Biochemist: The target is chloramphenicol acetyltransferase from Vagococcus: MTFNQINRQTWKRNKYFENYMASQTSFSMTVDIDITDLYEFLKEHHYKLYPALIFMTTKVVNNHIEFRTTFNSDNKLGYWSKMEPSYTIFDSASKEFYVRWLDECDSFKEFHKCYLEKQKIPYEKNSFSEEDMPENCFAISMIPWQSFTGFNLNINNNTNYLLPITTFGKYYMREDTRWLPVSIQVHHAVCDGYHASLFIEELQQLANNPQHLK

The starting minibinder is: MSDFEKLLAQSAAAFQVLAQEKMRQRKKGKKIKAASIRQNEDGDIEFKAKLSDGSFILIKRPSIH

Folding the sequences together gives this model.
Amino acid sequence: MTFNQINRQTWKRNKYFENYMASQTSFSMTVDIDITDLYEFLKEHHYKLYPALIFMTTKVVNNHIEFRTTFNSDNKLGYWSKMEPSYTIFDSASKEFYVRWLDECDSFKEFHKCYLEKQKIPYEKNSFSEEDMPENCFAISMIPWQSFTGFNLNINNNTNYLLPITTFGKYYMREDTRWLPVSIQVHHAVCDGYHASLFIEELQQLANNPQHLK
Amino acid sequence: MSDFEKLLAQSAAAFQVLAQEKMRQRKKGKKIKAASIRQNEDGDIEFKAKLSDGSFILIKRPSIH
């Protein structure tokens, strides 16, 4: 994985970037996606939904430079060649959300196996893991108790966080269709409504064609 | 489950705190080994992290009423 610095002097977006950074403009888009075919595939093959959503979201993010554009630890603007997912897991005993992360990979079967193995490790033991949280992580969350129709993260406190945040809600049935609420929040300095719409469209296409998870 | 649902919504909002802290600690040559988010008894959001040097961070944010 590499960090590709953007030359702001030649970057056509730079003027818009500066303006949106100054105004700290972030926005979100919330849409229900049809996961009927995805859900049936996962059920047939004994896969869990959340790791499939994490895997698919990571593929969409890695398809677009705009979702990988950020400041690195040296405060340089650029994009990572590859992003890794970080995600939340709720522990009902402690009532805490633990943050976990996995390496992106091409094989969902292998990704799902890694997800399950990491899920078996108590969080206290994960504190002694040999792997640190990678710098090139982006955020995924799930709110499995709420079928939200709108979800907005109003946590922008003068931050330079440019990476997307994806949140999944509780799926529900309407007639014969299984609907999953999904929200993406992006920073307008690096993403437009076009990119947020692309995210939703590509995620829906992956859900419609679950054979990519074989 | 009301407090539960509130905590879940706020946990998603805490990801920017995590991202900021990840970047800040990497500038100091430190990495995050573990992180968690919870709502304490006062309703405040607590972000906890263990760092690569064995030290810990606790960040609190007031609850929204």
């Amino acid at each position: 994985m590499t960090f590709n610095q953007i030359n702001r002097q030649t970057w056509k977006r730079n003027k818009y970037f500066e303006n949106y950074m100054a105004s700290q403009t972030s926005f979100s888009m919330t849409v229900d996606i049809d996961i009927t075919d995805l859900y049936e595939f996962l059920k047939e093959h004994h896969y869990k939904l959340y790791p499939a959503l994490i895997f698919m979201t990571t593929k969409v993010v890695n398809n677009h430079i705009e979702f990988r554009t950020t400041f690195n630890s040296d405060n340089k603007l650029g994009y990572w060649s590859k992003m890794e997912p970080s995600y939340t897991i709720f522990d009902s005993a402690s009532k805490e959300f633990y943050v976990r992360w996995l390496d992106e990979c091409d094989s969902f079967k292998e990704f799902h196996k890694c997800y399950l193995e990491k899920q078996k490790i108590p969080y206290e033991k994960n504190s002694f893991s040999e792997e640190d949280m990678p710098e090139n992580c982006f955020a995924i969350s799930m709110i499995p108790w709420q079928s939200f129709t709108g979800f907005n993260l109003n946590i922008n406190n003068n931050t330079n966080y440019l990476l997307p945040i994806t949140t999944f809600g509780k799926y529900y049935m309407r007639e014969d269709t299984r609907w999953l609420p999904v929200s993406i929040q992006v920073h307008h300095a690096v993403c437009d409504g076009y990119h947020a719409s692309l995210f939703i469209e590509e995620l829906q296409q992956l859900a419609n064609n679950p054979q990519h998870l074989k | 489950m009301s407090d539960f649902e509130k905590l879940l919504a706020q946990s998603a909002a805490a990801f920017q705190v995590l991202a900021q802290e990840k970047m800040r600690q990497r500038k100091k040559g430190k990495k995050i080994k573990a992180a968690s988010i919870r709502q304490n008894e006062d309703g405040d959001i607590e972000f906890k992290a263990k760092l690569s040097d064995g030290s810990f961070i606790l960040i609190k944010r007031p609850s929204i009423h």

All structures and binding effects here are computed predictions, not experimental measurements. What does S11L do?

Structural biologist: Ser11, in the binder's first helix, rests against target Phe97. The mutant is a better predicted binder and becomes the current lead. Leucine keeps that contact and also reaches target Ile143, so a larger nonpolar side chain probably suits this hydrophobic patch better than a small polar one.

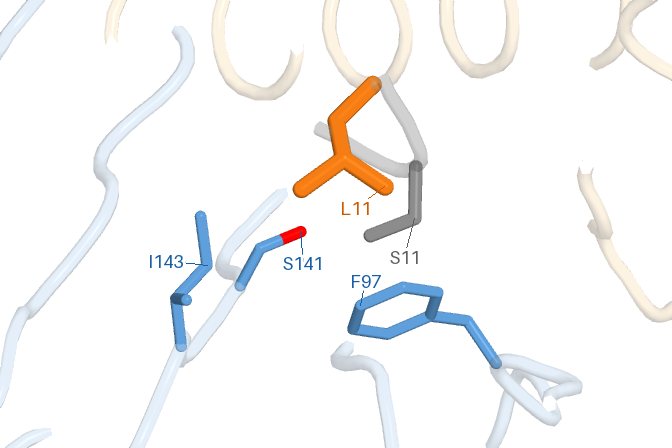
S11L is shown with the old side chain in gray, the new one in orange, and target Phe97, Ser141 and Ile143 in blue. These views use one predicted model apiece and draw its polar contacts as dashes; the text goes by what most predictions agree on, which may be fewer bonds.

Biochemist: What about M23Y/K33T?

Structural biologist: The binder's helical Met23 touches target Phe71 and Ser73, while Lys33, on its first strand, forms a salt bridge with target Asp132. The pair brings a large predicted loss and is dropped. The mutant cannot be placed reliably, so its contacts are unknown. Losing the positive charge may matter, but so may the bulkier tyrosine.

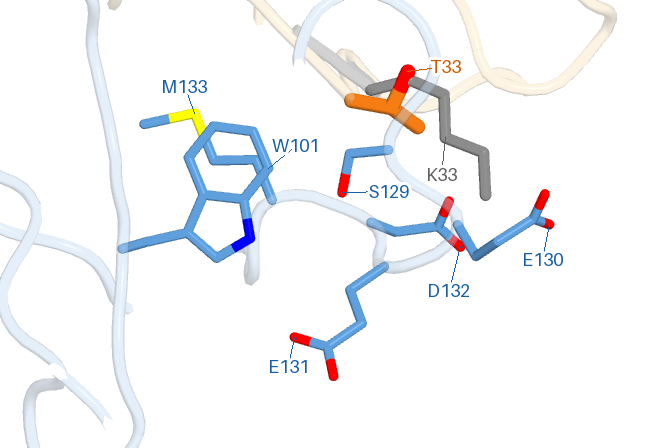
K33T is overlaid on the earlier design's pose, near target Ser129, Glu130 and Asp132.

Biochemist: How does A19H fare?

Structural biologist: Ala19, on the binder's helix, lies against target Tyr161. This swap is predicted to improve binding and joins S11L in the current lead. Histidine meets the same tyrosine, and binder Met23 gains a contact with target Glu135. The ring may offer more packing surface than a methyl group, though the contacts say little about why it helps.

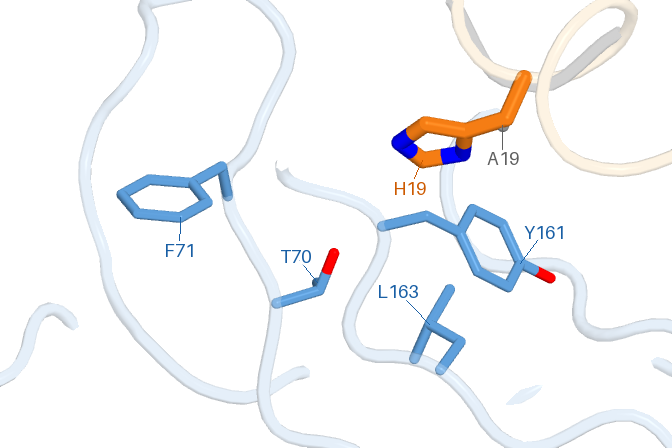
A19H appears beside target Phe71, Tyr161 and Leu163.

Biochemist: And A12I/S36R?

Structural biologist: On the binder's helix, Ala12 only grazes target Ile165 and Gln185. On its first strand, Ser36 hydrogen-bonds to target Glu96 and touches Tyr98. Predicted binding is about the same, so neither swap is kept. Isoleucine packs against target Ile155, Ile165 and Gln185. Binder Arg36 and Arg38 gain salt bridges to target Glu96, while binder Lys48 loses its own, so gains and losses may cancel.

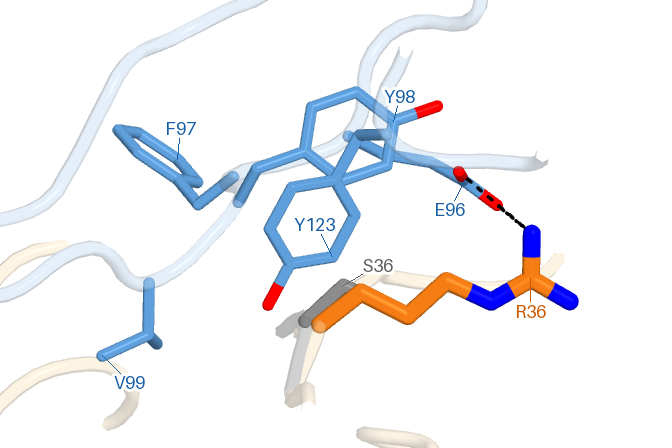
S36R is shown with target Glu96, Phe97 and Tyr98.

Biochemist: What happens with K33R?

Structural biologist: Binder Lys33 pairs with target Asp132 and hydrogen-bonds to the backbone of target Ser129. There is no clear predicted change, and the current lead stands. Arginine loses the hydrogen bond but preserves the salt bridge, which suggests that either positive side chain can serve this acidic loop.

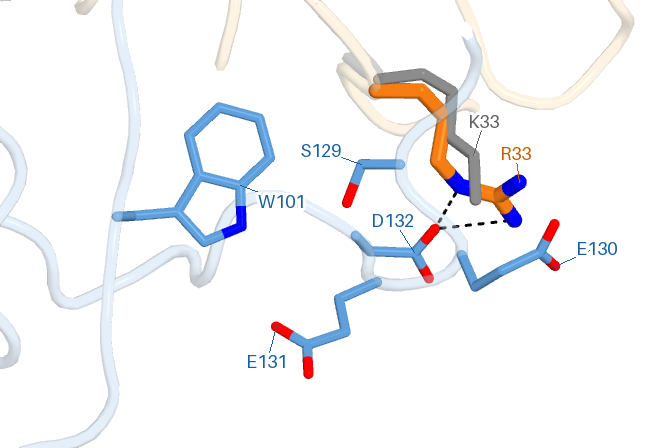
K33R is drawn beside target Ser129 and Asp132.

Biochemist: What comes of A12R/A35E?

Structural biologist: Binder Ala12 sits just within reach of target Ile165 and Gln185. Ala35, on the binder's first strand, packs against target Val99 and pairs with its backbone. The mutant is a far poorer predicted binder and is set aside. The binder shifts, with Arg12 hydrogen-bonding to target Ser183 and Glu35 leaving target Val99 for Asn126. Long charged side chains may fit badly beside these nonpolar residues, though either swap could be responsible.

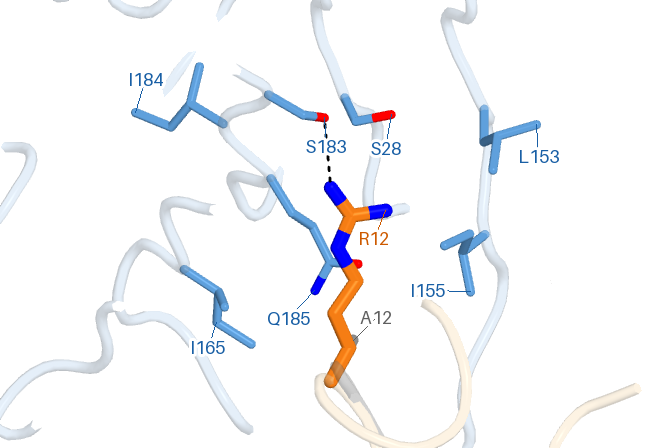
A12R is shown among target Ile165, Ser183 and Gln185.

Biochemist: How about R26F/K27H?

Structural biologist: Both sit late in the binder's helix, where Arg26 forms a salt bridge with target Glu135 and Lys27 brushes target Ser73. Together the swaps are predicted to impair binding, so the current lead stays. Phenylalanine touches target Ser73 and Glu135, and histidine hydrogen-bonds to target Asp74 and the Ser73 backbone. These additions may not make up for the missing charge pair.

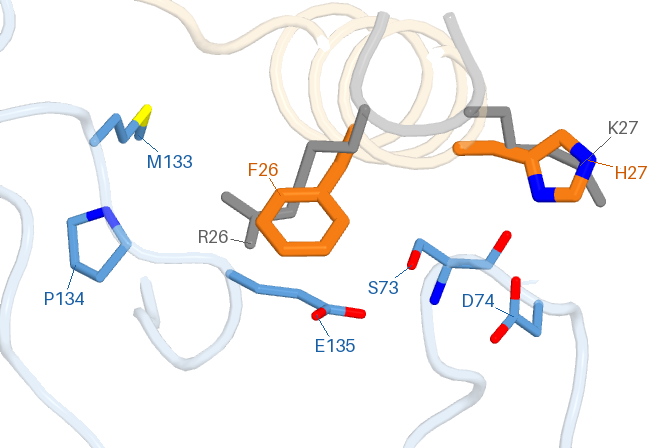
R26F/K27H appears with target Ser73, Asp74 and Glu135.

Biochemist: What does K22F/K50H do?

Structural biologist: The binder's helical Lys22 lies along target Met133 and Glu135, hydrogen-bonding to the backbone of Pro134 and Glu135. Lys50, on its second strand, hardly reaches target Asn126. This mutant is predicted to bind more weakly and is not kept. Phenylalanine still packs against the loop, and histidine meets target Phe128. A phenyl ring cannot donate lysine's hydrogen bonds, a plausible cause, although the swaps are not separated.

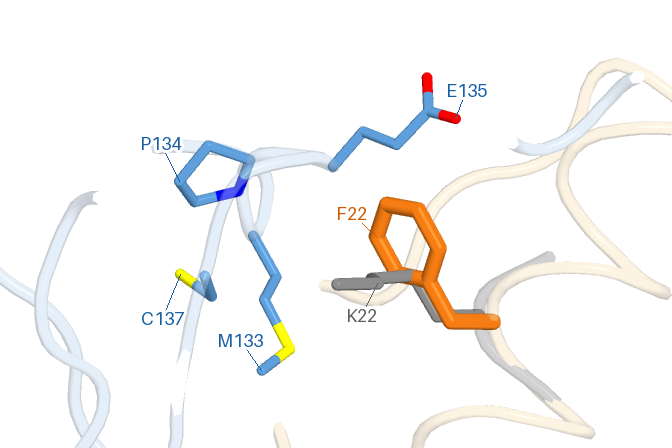
K22F is drawn against target Met133, Pro134 and Glu135.

Biochemist: And F15L/K31R?

Structural biologist: Phe15, midway along the binder's helix, contacts target Thr88, Ala139 and Ile165. Lys31, in a binder loop, touches target Asp132. The result is a predicted gain, and both swaps enter the current lead. Leucine retains target Ala139 and Ile165, and arginine stays on Asp132. Binder Leu11 now reaches target Ser141, while binder His19 touches target Met133 and hydrogen-bonds to Ser86. The smaller leucine may let the helix settle, but neither swap can take the credit alone.

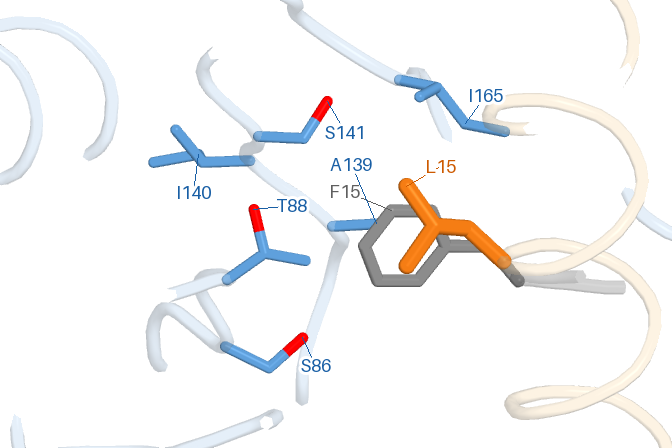
F15L is shown with target Thr88, Ala139 and Ile165.

Biochemist: How does K33N compare?

Structural biologist: In the current lead, Lys33 has its salt bridge to target Asp132 and a hydrogen bond to the backbone of target Glu130. The swap is predicted to impair binding severely and is discarded. The pose shifts, and the asparagine's backbone bonds to target Thr149 instead. Since arginine is tolerated here and the threonine-containing mutant also fares badly, positive charge probably helps hold the binder in place.

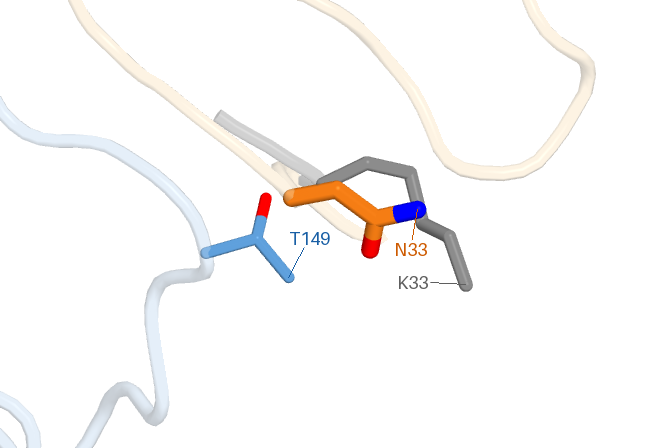
K33N appears near target Thr149, with the two binders overlaid.

Biochemist: What about L11I?

Structural biologist: Leu11 on the binder's helix contacts target Phe97, Ser141 and Ile143. Predicted binding is essentially unchanged, and leucine stays. Of those partners, isoleucine keeps only Phe97. Nonpolar bulk beside that ring may matter more than the side chain's exact shape.

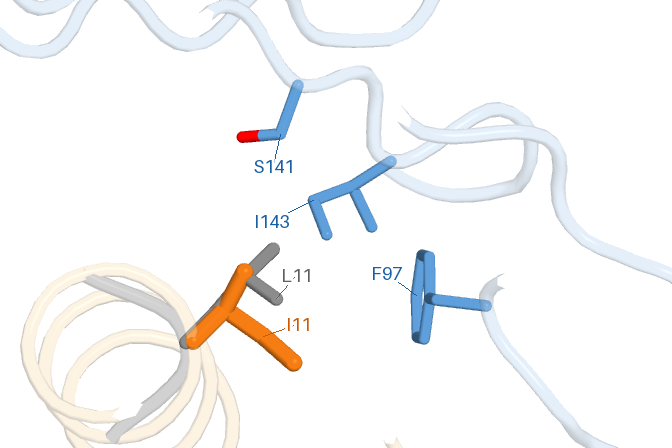
L11I is drawn with target Phe97, Ser141 and Ile143.

Biochemist: What happens with F4E/L8A?

Structural biologist: Early in the binder's helix, Phe4 rests on target Ile143, Gln146 and Phe148, and Leu8 on target Phe151 and Thr167. The mutant is predicted to bind about as well as the current lead and does not replace it. Glutamate keeps only target Gln146, while alanine touches target Ile143 and Phe151. Large hydrophobic side chains seem dispensable at these two positions.

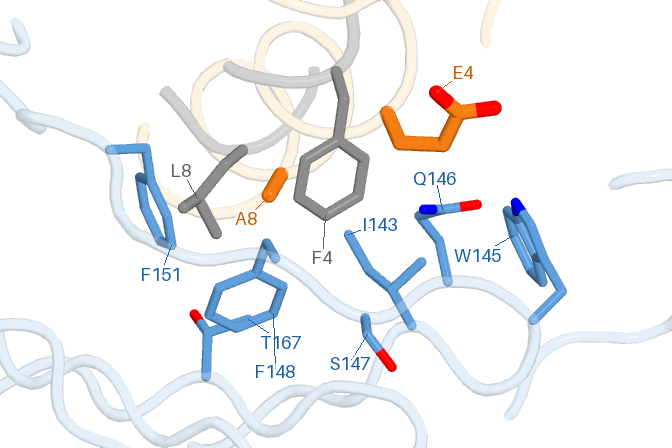
F4E/L8A is shown near target Ile143, Gln146, Phe148 and Phe151.

Biochemist: And F4E alone?

Structural biologist: This removes the same ring from target Ile143, Gln146 and Phe148 but leaves binder Leu8 in place. Again there is no clear predicted gain or loss, so phenylalanine remains. Glutamate hydrogen-bonds to target Gln146, and binder Leu8 picks up target Phe148 and Ser183, perhaps compensating for the lost packing.

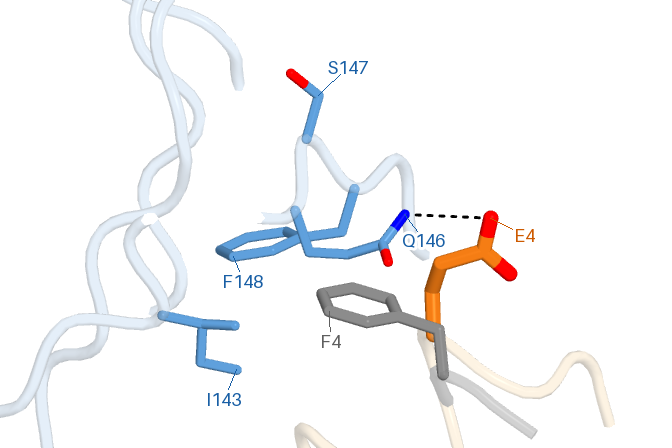
F4E appears beside target Ile143, Gln146 and Phe148.

Biochemist: What comes of E5Y/R26E?

Structural biologist: Near opposite ends of the binder's helix, Glu5 touches target Phe151, while Arg26 pairs with target Glu135 and hydrogen-bonds to the Met133 backbone. The predicted loss is large, and both swaps are dropped. The binder adopts a different pose, with tyrosine on target Ser129 and Met133 and the new glutamate lacking a steady partner. Repulsion from target Glu135 is a reasonable explanation, though the tyrosine may contribute.

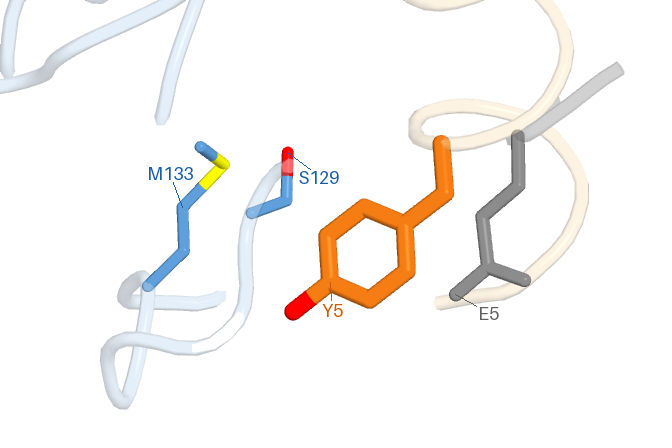
E5Y is shown by target Ser129 and Met133, with the two binders overlaid.

Biochemist: How does K22R/R31K fare?

Structural biologist: The binder's helical Lys22 contacts target Met133, Glu135 and Cys137 and bonds to the backbone of Pro134 and Glu135. Its loop residue Arg31 touches target Asp132. The mutant is predicted to bind far more weakly, so the current lead holds. Arginine keeps the backbone bonds and the restored lysine forms a salt bridge with target Asp132, but the pose shifts and binder His19 loses target Ser86, Met133 and Cys137. Earlier leads accommodate Lys31, so the bulkier Arg22 is a suspect, though its effect is not isolated.

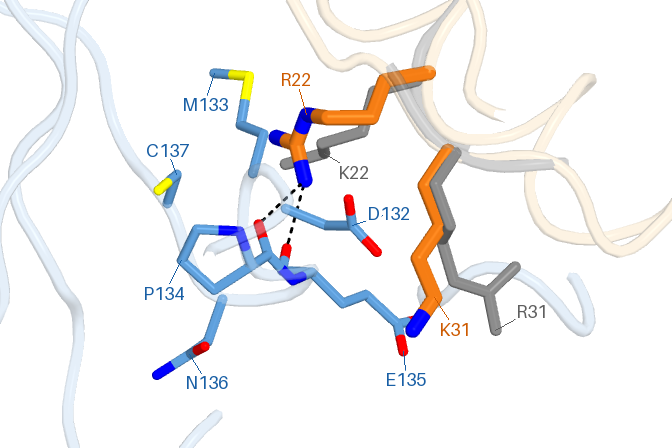
K22R/R31K is drawn with target Asp132, Met133, Pro134 and Glu135.

Biochemist: What does K27R do?

Structural biologist: Lys27, late in the binder's helix, makes only glancing contact with target Ser73 and Asp74. Predicted binding hardly moves, and the swap is not kept. Both the new arginine and binder Arg26 now touch target Ser73, but contact at this rim apparently adds little.

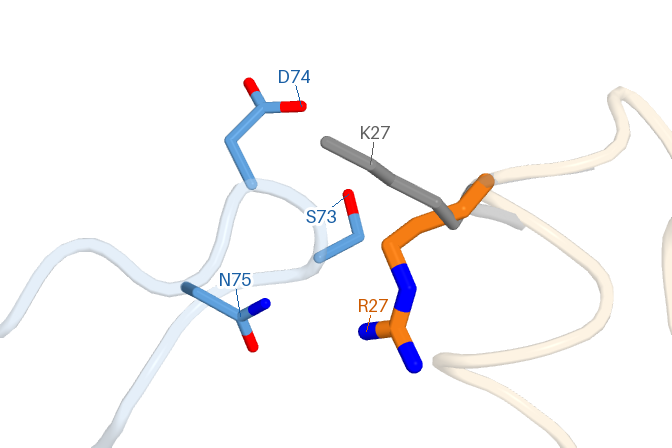
K27R appears next to target Ser73 and Asp74.

Biochemist: How about Q16Y?

Structural biologist: Gln16 on the binder's helix hydrogen-bonds to target Thr159 and Gln185 and packs against Tyr161 and Ile165. The mutant is a poorer predicted binder, so glutamine stays. Tyrosine keeps those contacts except the bond to Thr159, and binder Leu11 and His19 also lose contacts. The rigid ring probably cannot link both polar partners and may disturb how the helix sits.

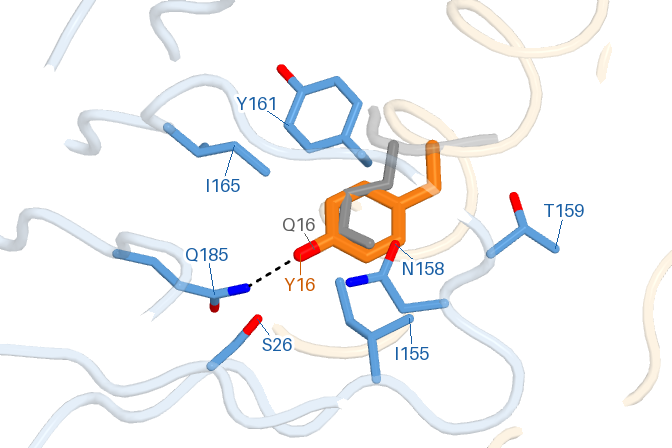
Q16Y is shown among target Thr159, Tyr161, Ile165 and Gln185.

Biochemist: Which design comes out best overall?

Structural biologist: The one carrying S11L/F15L/A19H/K31R, a far better predicted binder than the start, with a confidently modelled interface. Its sequence is: MSDFEKLLAQLAAALQVLHQEKMRQRKKGKRIKAASIRQNEDGDIEFKAKLSDGSFILIKRPSIH

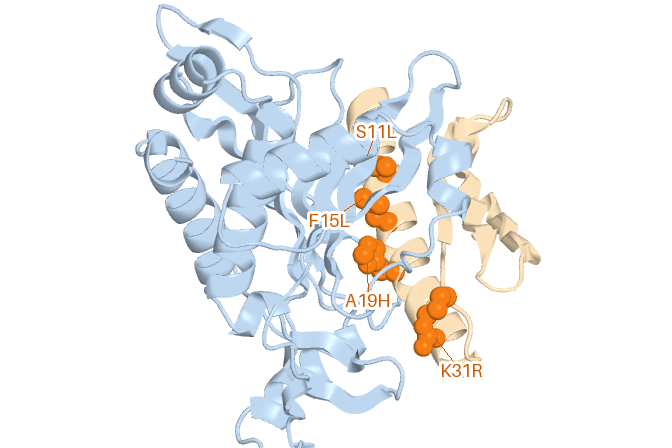
The whole final complex shows the target in pale blue and the binder in pale orange, with side chains that differ from the start as orange spheres.

Biochemist: So what does this target want from a binder?

Structural biologist: The predictions favor a helix with a nonpolar face, alongside a strand whose Ala35 and Ile37 pair with the backbone of target Val99 and Phe97. On that helix they favor leucine or isoleucine at 11 against target Phe97, histidine at 19 against target Tyr161, and glutamine at 16 linking target Thr159 and Gln185. Binder Leu15 and Arg31 are favored as a pair.

The target's acidic loop appears to want positive partners: lysine or arginine at binder position 33 for target Asp132, arginine at 26 for target Glu135, and lysine at 22 for the loop's backbone. The evidence for 22 and 26 comes only from double swaps.

Binder positions 4, 8 and 27 look more forgiving. The predictions argue against removing the positive charges facing that loop, placing tyrosine at 16, or putting long charged residues at 12 and 35 together.